# Nanobody mutations at the TrmO interface

The target is the bacterial tRNA (N6-threonylcarbamoyladenosine(37)-N6)-methyltransferase TrmO.

Target sequence: MDDRVFEIFPVGFVRKRRGNVKIEISKPFLEGLEGIEAFSQIIVLWWFDRNDSPDKRSILKVHPMGDKSNPLRGVFATRSPVRPNLLGLSVCRLLDIRGSVLKLDAIDAFDGTPVIDIKPCSTEEGEMIGKRLA

Starting nanobody, numbered sequentially along the chain like the target: QVQLQESGGGLVQAGGSLRLSCAASGSTSGILVTGWYRQAPGKEREQVAGINSYGEIRYADSVKGRFTISRDNDTVYLQMNSLKPEDTAVYYCAALLSTLFTDDTDNQYWGQGTQVTVSS

Structure prediction before any mutation:
């Protein structure tokens, strides 16, 4: 078995205050924002930090939608926040940039959630990735 | 384009329980986060609990272990147990929506609020 462990770390944090939704990028990573102003949409990868315990990360089957009347499914066939690697993914409109702060329309992640990575996307890509499953 | 209807508030003695409901109607497929907030007189409105589109849940420290948020389709519930006089407030349901699938720039919606009063 490949037992390699890879380290990830936050590059910023979600900030939500008085209806404002932002990502604050940590100082060591500020140069990574150069050029991002050219995009109106971004993909934000973030961490389900409130599920980061050995018990929750060892779970490989869940009831979809948290509904116990549904049969168990493997976590990779769901978007459950309970999973081995706790990546959340959101597509957001990038409304403004001021220094270390990216202003967004909205994000699923709660205030204080660690942001792991940011990638640009086109409007077409955002629509396809952001589509909700029925 | 989302309407939120709260119910379940009322008067209860300390140690009692209440269950609040928030029914969402309209264009609900874009809801990213639904939350319960409360505001006591003279205090700022605070988030009490939230549930996002992934089913991730957040609670305020002051209610952990006593309150439970849950969701069934377009209805979000707040089960409030072991109520204290300090929980007395107007409770609001709020929803944050994605703008990716709508022309509407307003993406945060609030219910009208429901009073919860906990007597000693």
């Amino acid at each position: 078995m490949d037992d390699r462990v890879f380290e990830i770390f936050p590059v910023g944090f979600v900030r939500k205050r008085r209806g404002n939704v932002k990502i604050e990028i940590s100082k060591p990573f500020l140069e990574g924002l150069e050029g991002i102003e050219a995009f109106s949409q971004i993909i934000v990868l973030w961490w389900f930090d409130r599920n980061d315990s050995p018990d929750k990360r060892s779970i490989l089957k869940v009831h979809p939608m948290g509904d116990k009347s549904n049969p168990l499914r493997g976590v990779f066939a769901t978007r459950s926040p309970v999973r081995p690697n706790l990546l959340g993914l959101s597509v957001c409109r990038l409304l403004d940039i001021r220094g270390s702060v990216l202003k967004l329309d909205a994000i699923d992640a709660f205030d204080g959630t660690p942001v792991i990575d940011i990638k640009p996307c086109s409007t077409e890509e955002g629509e396809m990735i952001g589509k909700r499953l029925a | 384009q989302v309407q939120l209807q709260e119910s379940g508030g009322g008067l209860v003695q300390a140690g009692g329980s209440l269950r609040l409901s928030c029914a969402a109607s309209g264009s609900t497929s874009g809801i990213l986060v639904t939350g319960w907030y409360r505001q006591a007189p003279g205090k700022e409105r605070e988030q009490v609990a939230g549930i996002n589109s992934y089913g991730e849940i957040r609670y305020a420290d002051s209610v952990k272990g006593r309150f439970t948020i849950s969701r069934d389709n377009d209805t979000v519930y707040l089960q409030m147990n072991s109520l204290k006089p300090e929980d007395t407030a107007v409770y609001y349901c709020a929803a944050l929506l994605s703008t990716l699938f709508t022309d509407d720039t307003d993406n945060q919606y609030w219910g009208q609020g429901t009073q919860v009063t906990v007597s000693s």

All structures and outcomes here are computed predictions, not laboratory measurements.

## Around the target loop from A106 to F110

Trial 1. Here I to E at position 51 (CDR2) and L to N at position 97 (CDR3) lower predicted binding sharply. The original residues only graze target F110 and A106, respectively, yet the variant cannot be placed reliably. These hydrophobic side chains may support the binder's own loops. The starting design remains the parent.

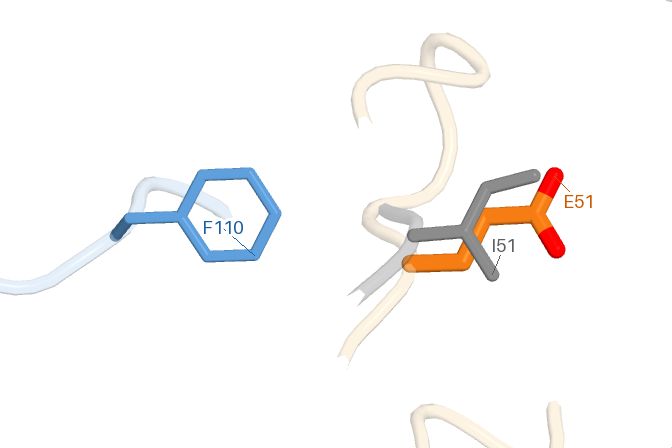
I to E at position 51 near target F110, with the old side chain gray, the new one orange and target residues blue. The close-ups each come from a single predicted structure, whose polar contacts are dashed; some don't hold up in repeat predictions, and the text doesn't count them.

Trial 2. For V to I at position 33 (CDR1) with L to E at position 96 (CDR3), the predicted verdict is beneficial. I33 keeps the packing against target D108 and also reaches F110. E96 still rests on target A106, adding a salt bridge to K16 and a hydrogen bond to the I107 backbone. Extra hydrophobic reach and a matched charge could both help. The pair becomes the parent.

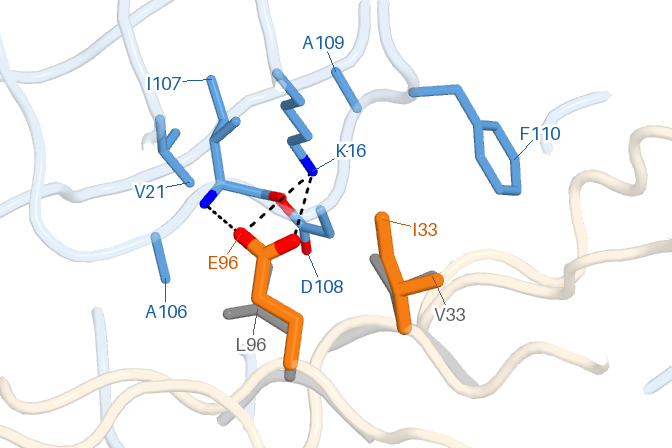
L to E at position 96 and V to I at position 33, with target K16 and A106 to F110.

Trial 3. N to I at position 52 (CDR2) and F to N at position 101 (CDR3) put predicted binding far below the parent's. N52 hydrogen-bonds to the target D108 backbone, which an isoleucine side chain cannot do, and F101 lies against target G130 and K131. The variant has no dependable pose, and either loss could be responsible.

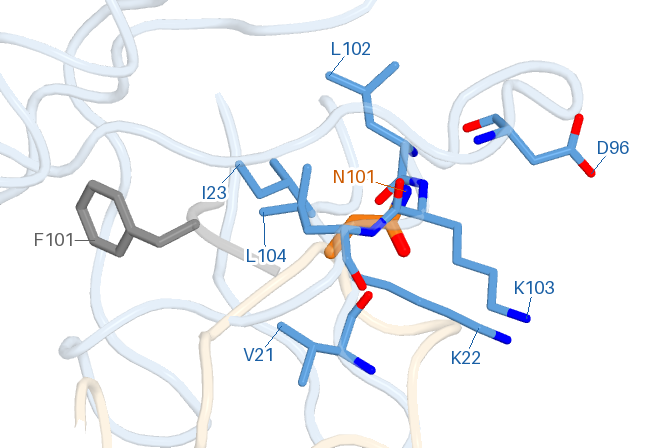
F to N at position 101, with the variant overlaid on the parent's pose and target V21 to I23 and L102 to L104 drawn.

Trial 4. There is reason to expect that L to V at position 32 (CDR1) strengthens binding. Valine keeps target I107 and D108 but leaves A106, and binder N52 stops packing on D108. Lost contacts do not explain a gain; perhaps the shorter, branched residue suits the loop's shape. This variant is the new parent.

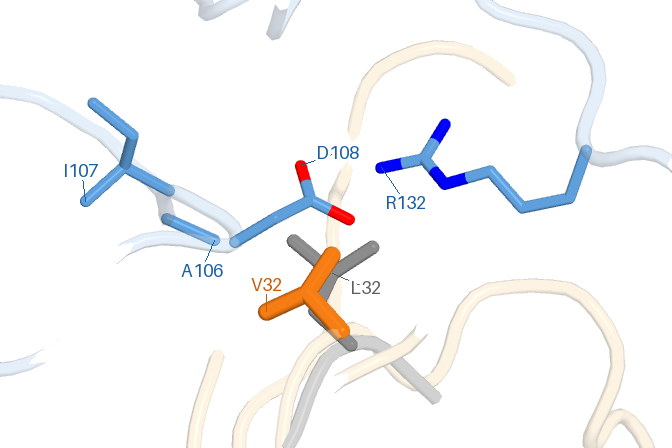
L to V at position 32 beside target A106, I107 and D108.

## Along CDR2 and CDR3

Trial 5. Here S to H at position 53 (CDR2) and L to I at position 100 (CDR3) reduce predicted binding. H53 preserves the hydrogen bond to target D108 and reaches R132. I100 retains target Q41, V91 and R93 and adds C92. The contacts offer no explanation for the decline, and the parent stays.

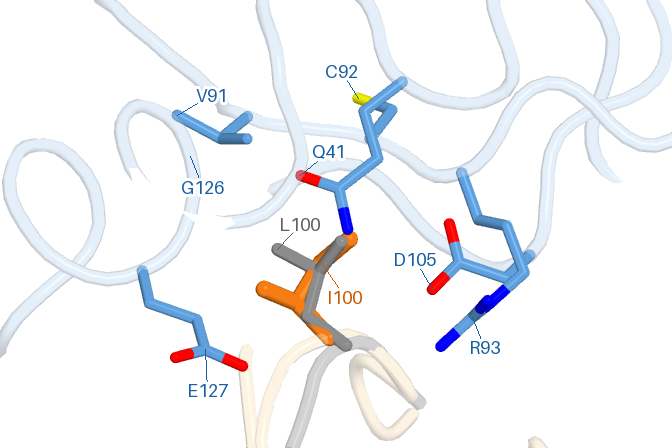
L to I at position 100 among target Q41, V91, C92 and R93.

Trial 6. Y to E at position 54 with G to D at position 55, both in CDR2, is predicted to be strongly detrimental. Y54 packs against target W46, F48, R79 and D108 and hydrogen-bonds to the L89 backbone. E54 keeps only the F48 and R79 packing and brings its negative charge near D108. D55, like the glycine, hardly meets the target. Binder E96 also loses target A106 and I107. Removing the ring from a partly aromatic patch is a plausible cause, though D55 may contribute.

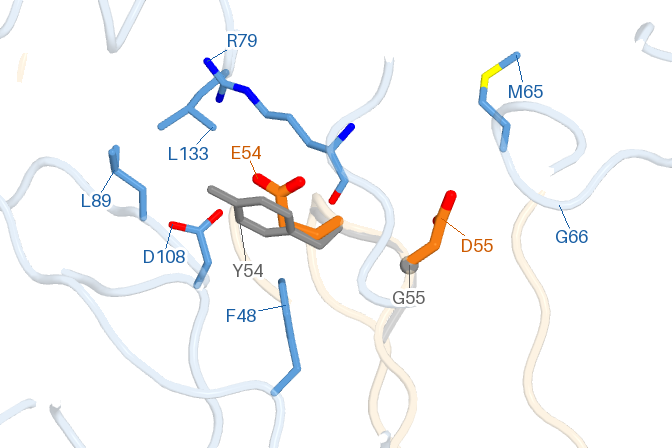
Y to E at position 54 and G to D at position 55, with target F48, M65, G66, R79, L89 and D108.

Trial 7. N to A at position 107 (CDR3) brings predicted binding down from the parent's. The asparagine hydrogen-bonds to the backbones of target G19 and D105, while alanine merely brushes D105. Binder E96 also loses its packing on target K16 and A106 and its bond to I107, suggesting that N107 helps position this part of CDR3.

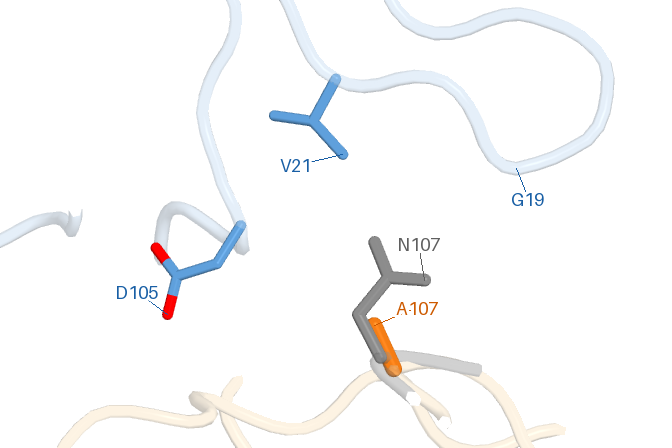
N to A at position 107 near target G19, V21 and D105.

Trial 8. F to Q at position 101 with N to W at position 107 can be expected to weaken binding greatly. F101 sits against target E127 and G130, whereas Q101 only skims E127. W107 bonds to and packs on target G19 but misses D105. Binder E96 loses the same contacts as with alanine, so a compact amide seems to suit position 107, although the change at 101 may add to the loss.

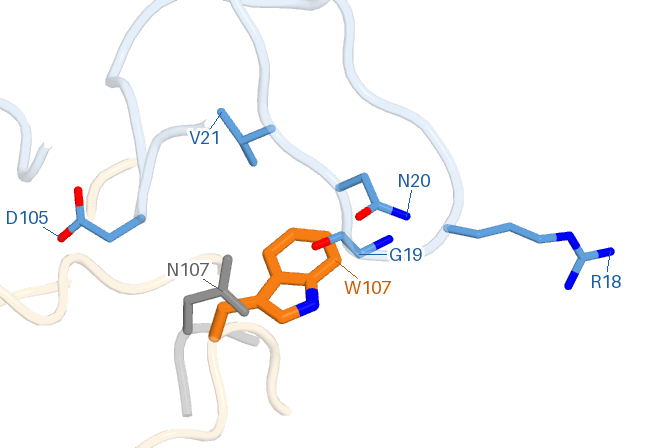
N to W at position 107 beside target R18 to V21 and D105.

## Facing target D108, F110 and R50

Trial 9. Here V to L at position 32 and I to T at position 57 (CDR2) lower predicted binding. Leucine regains target A106, while both residues at 57 are only marginally in touch with F110. The result agrees with the earlier preference for V32, but this trial cannot separate the mutations.

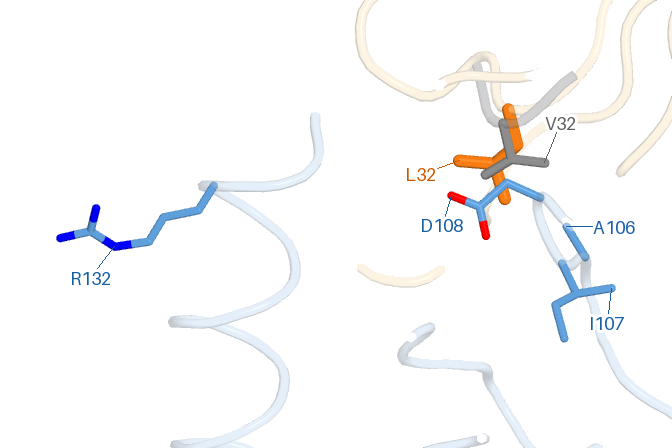
V to L at position 32 with target A106, I107, D108 and R132.

Trial 10. The predicted verdict on I to Q at position 57 is inconsequential. Glutamine grazes target F110 much as isoleucine does, so this side chain appears to contribute little. The parent keeps I57.

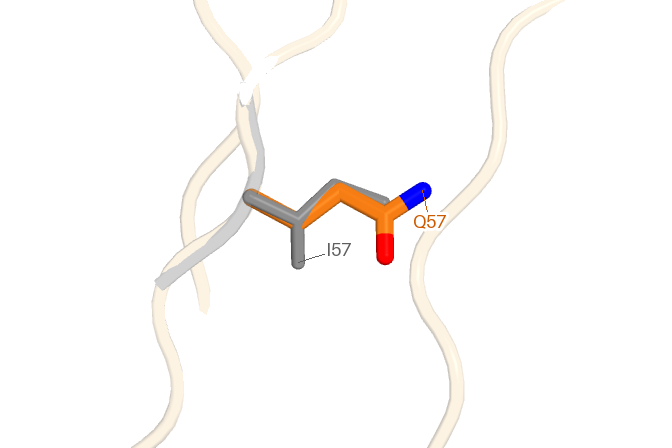
I to Q at position 57, with no target residue close enough to draw.

Trial 11. R to T at position 58 (CDR2) leaves predicted binding far below the parent's. R58 forms a salt bridge with target D49, hydrogen-bonds to the D111 backbone and packs on F110 and R50, despite sharing R50's charge. With threonine, no reliable pose emerges. A short, neutral side chain probably cannot replace these interactions.

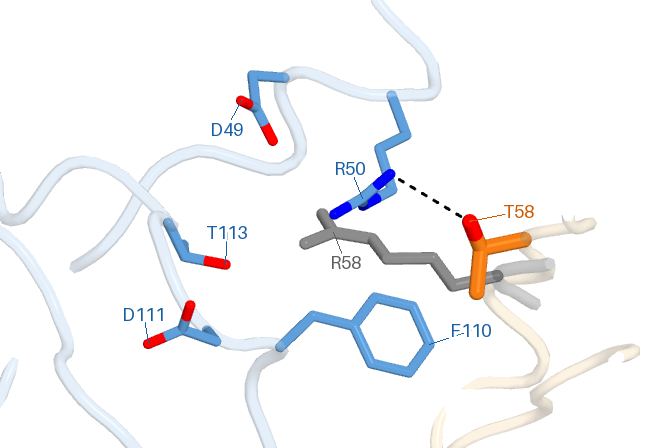
R to T at position 58 near target D49, R50, F110 and D111.

Trial 12. G to T at position 50 (CDR2) with R to W at position 58 is expected to make binding much weaker. T50, like glycine, scarcely reaches target F110. W58 packs on target R50 and F110 but loses the salt bridge and hydrogen bond, and the binder shifts on the target. Bulk alone seems insufficient at 58, though T50 could also disturb the fit.

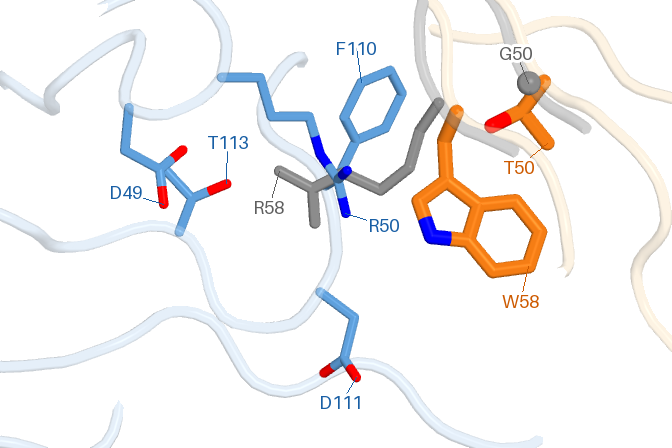
R to W at position 58 and G to T at position 50, with target D49, R50, F110 and D111.

Trial 13. Here G to D at position 50 and L to Y at position 100 reduce predicted binding. D50 now presses against target F110. Y100 gives up target R93 but hydrogen-bonds to Q41 and the backbones of T123, G126 and E127. Binder R58 loses its bond to target D111. The cost of placing a carboxylate against an aromatic ring may outweigh the new bonds, but neither mutation is tested alone.

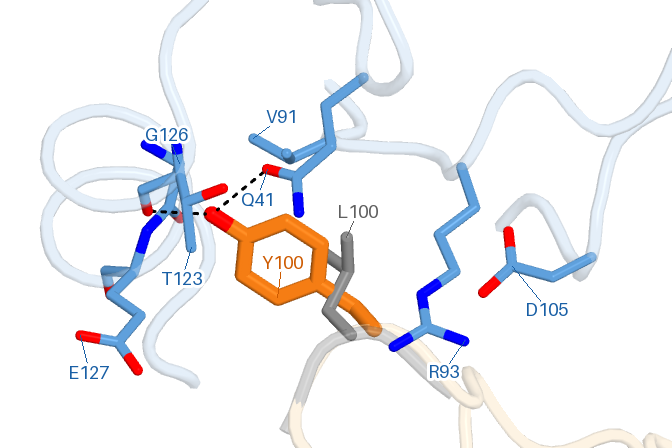
L to Y at position 100 among target Q41, V91, R93, T123, G126 and E127.

Trial 14. For G to R at position 30 (CDR1) with R to E at position 58, the predicted verdict is beneficial. Neither residue at 30 makes a lasting target contact. E58 gives up target D49 and D111 but keeps packing on R50 and F110, and replaces the like-charge encounter with R50 by a salt bridge. Elsewhere, binder V32 reaches target A106, and the binder L100 backbone bonds to target D105. The charge reversal is a plausible explanation, although an indirect effect of R30 remains possible. Both mutations pass into the new parent.

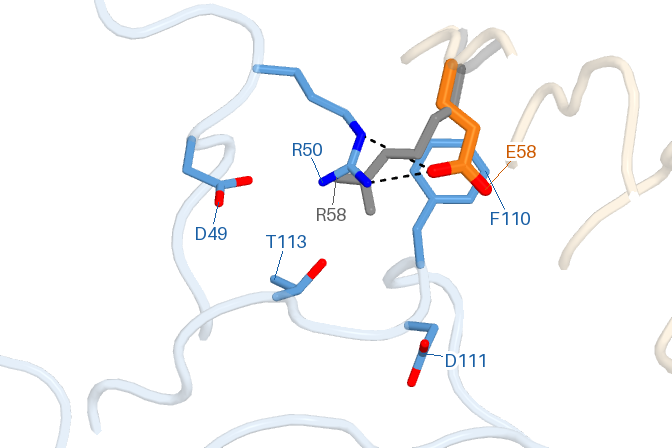
R to E at position 58 with target D49, R50, F110 and D111.

## CDR1 and the tip of CDR3

Trial 15. V to L at position 32, on its own, takes predicted binding below the parent's. Both residues touch target A106, I107 and D108. With leucine, however, binder L100 loses its backbone bond to target D105, and binder F101 leaves target Q41 and T123. The larger side chain may nudge CDR3 out of place.

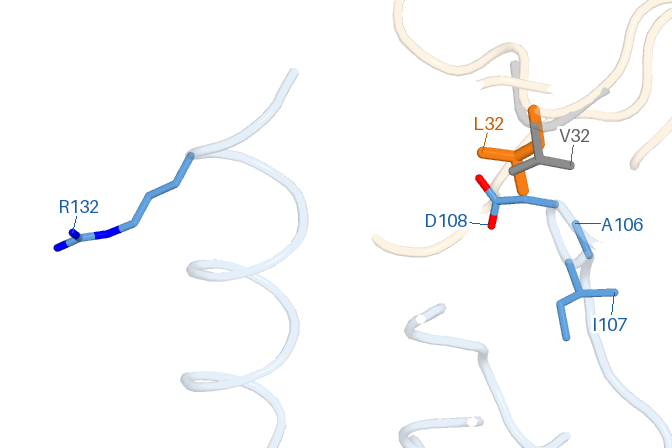
V to L at position 32 against target A106, I107 and D108.

Trial 16. There is reason to expect that I to K at position 31 (CDR1) with F to W at position 101 weakens binding. I31 brushes target R132, while K31 finds no steady partner. W101 keeps target E127 and reaches G130 but loses Q41, T123 and G126. The binder's L100 bond to target D105 also disappears. The larger ring may fit this site poorly, though K31 could share responsibility. The parent is retained.

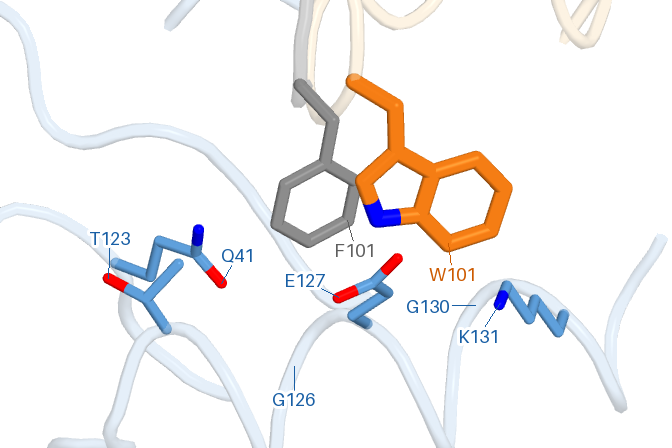
F to W at position 101 with target Q41, T123, G126, E127, G130 and K131.

## The resulting design and the target's preferences

The best design comes from trial 14 and carries R30, V32, I33, E58 and E96. It has a confidently modelled interface and is predicted to bind far better than the start.

Final sequence: QVQLQESGGGLVQAGGSLRLSCAASGSTSRIVITGWYRQAPGKEREQVAGINSYGEIEYADSVKGRFTISRDNDTVYLQMNSLKPEDTAVYYCAAELSTLFTDDTDNQYWGQGTQVTVSS

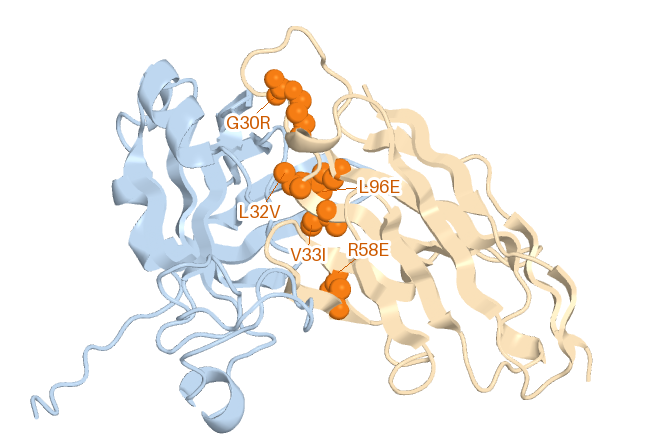
The whole final complex, with the target pale blue, the binder pale orange and side chains that differ from the start as orange spheres.

Against the target loop from A106 to F110, the predictions favor hydrophobic V32 and I33, with small polar N52 and S53 bonding to target D108. Aromatic Y54 covers target W46, F48 and R79. Glutamates at binder positions 58 and 96 pair with target R50 and K16, although each arrived alongside another mutation.

In CDR3, the favored design keeps N107 for the backbones of target G19 and D105, and the unvaried T99 for target R93 and D105. Hydrophobic L100 rests on the target strands at Q41 and V91, and F101 against the helical T123, G126 and E127. Position 57 tolerates glutamine.

The predictions most directly disfavor leucine at 32, threonine at 58 and alanine at 107. Paired mutations also argue, less firmly, against enlarging G50, making I51 or L97 polar, and replacing N52, Y54, L100 or F101. Added contacts alone do not reliably improve predicted binding to this target.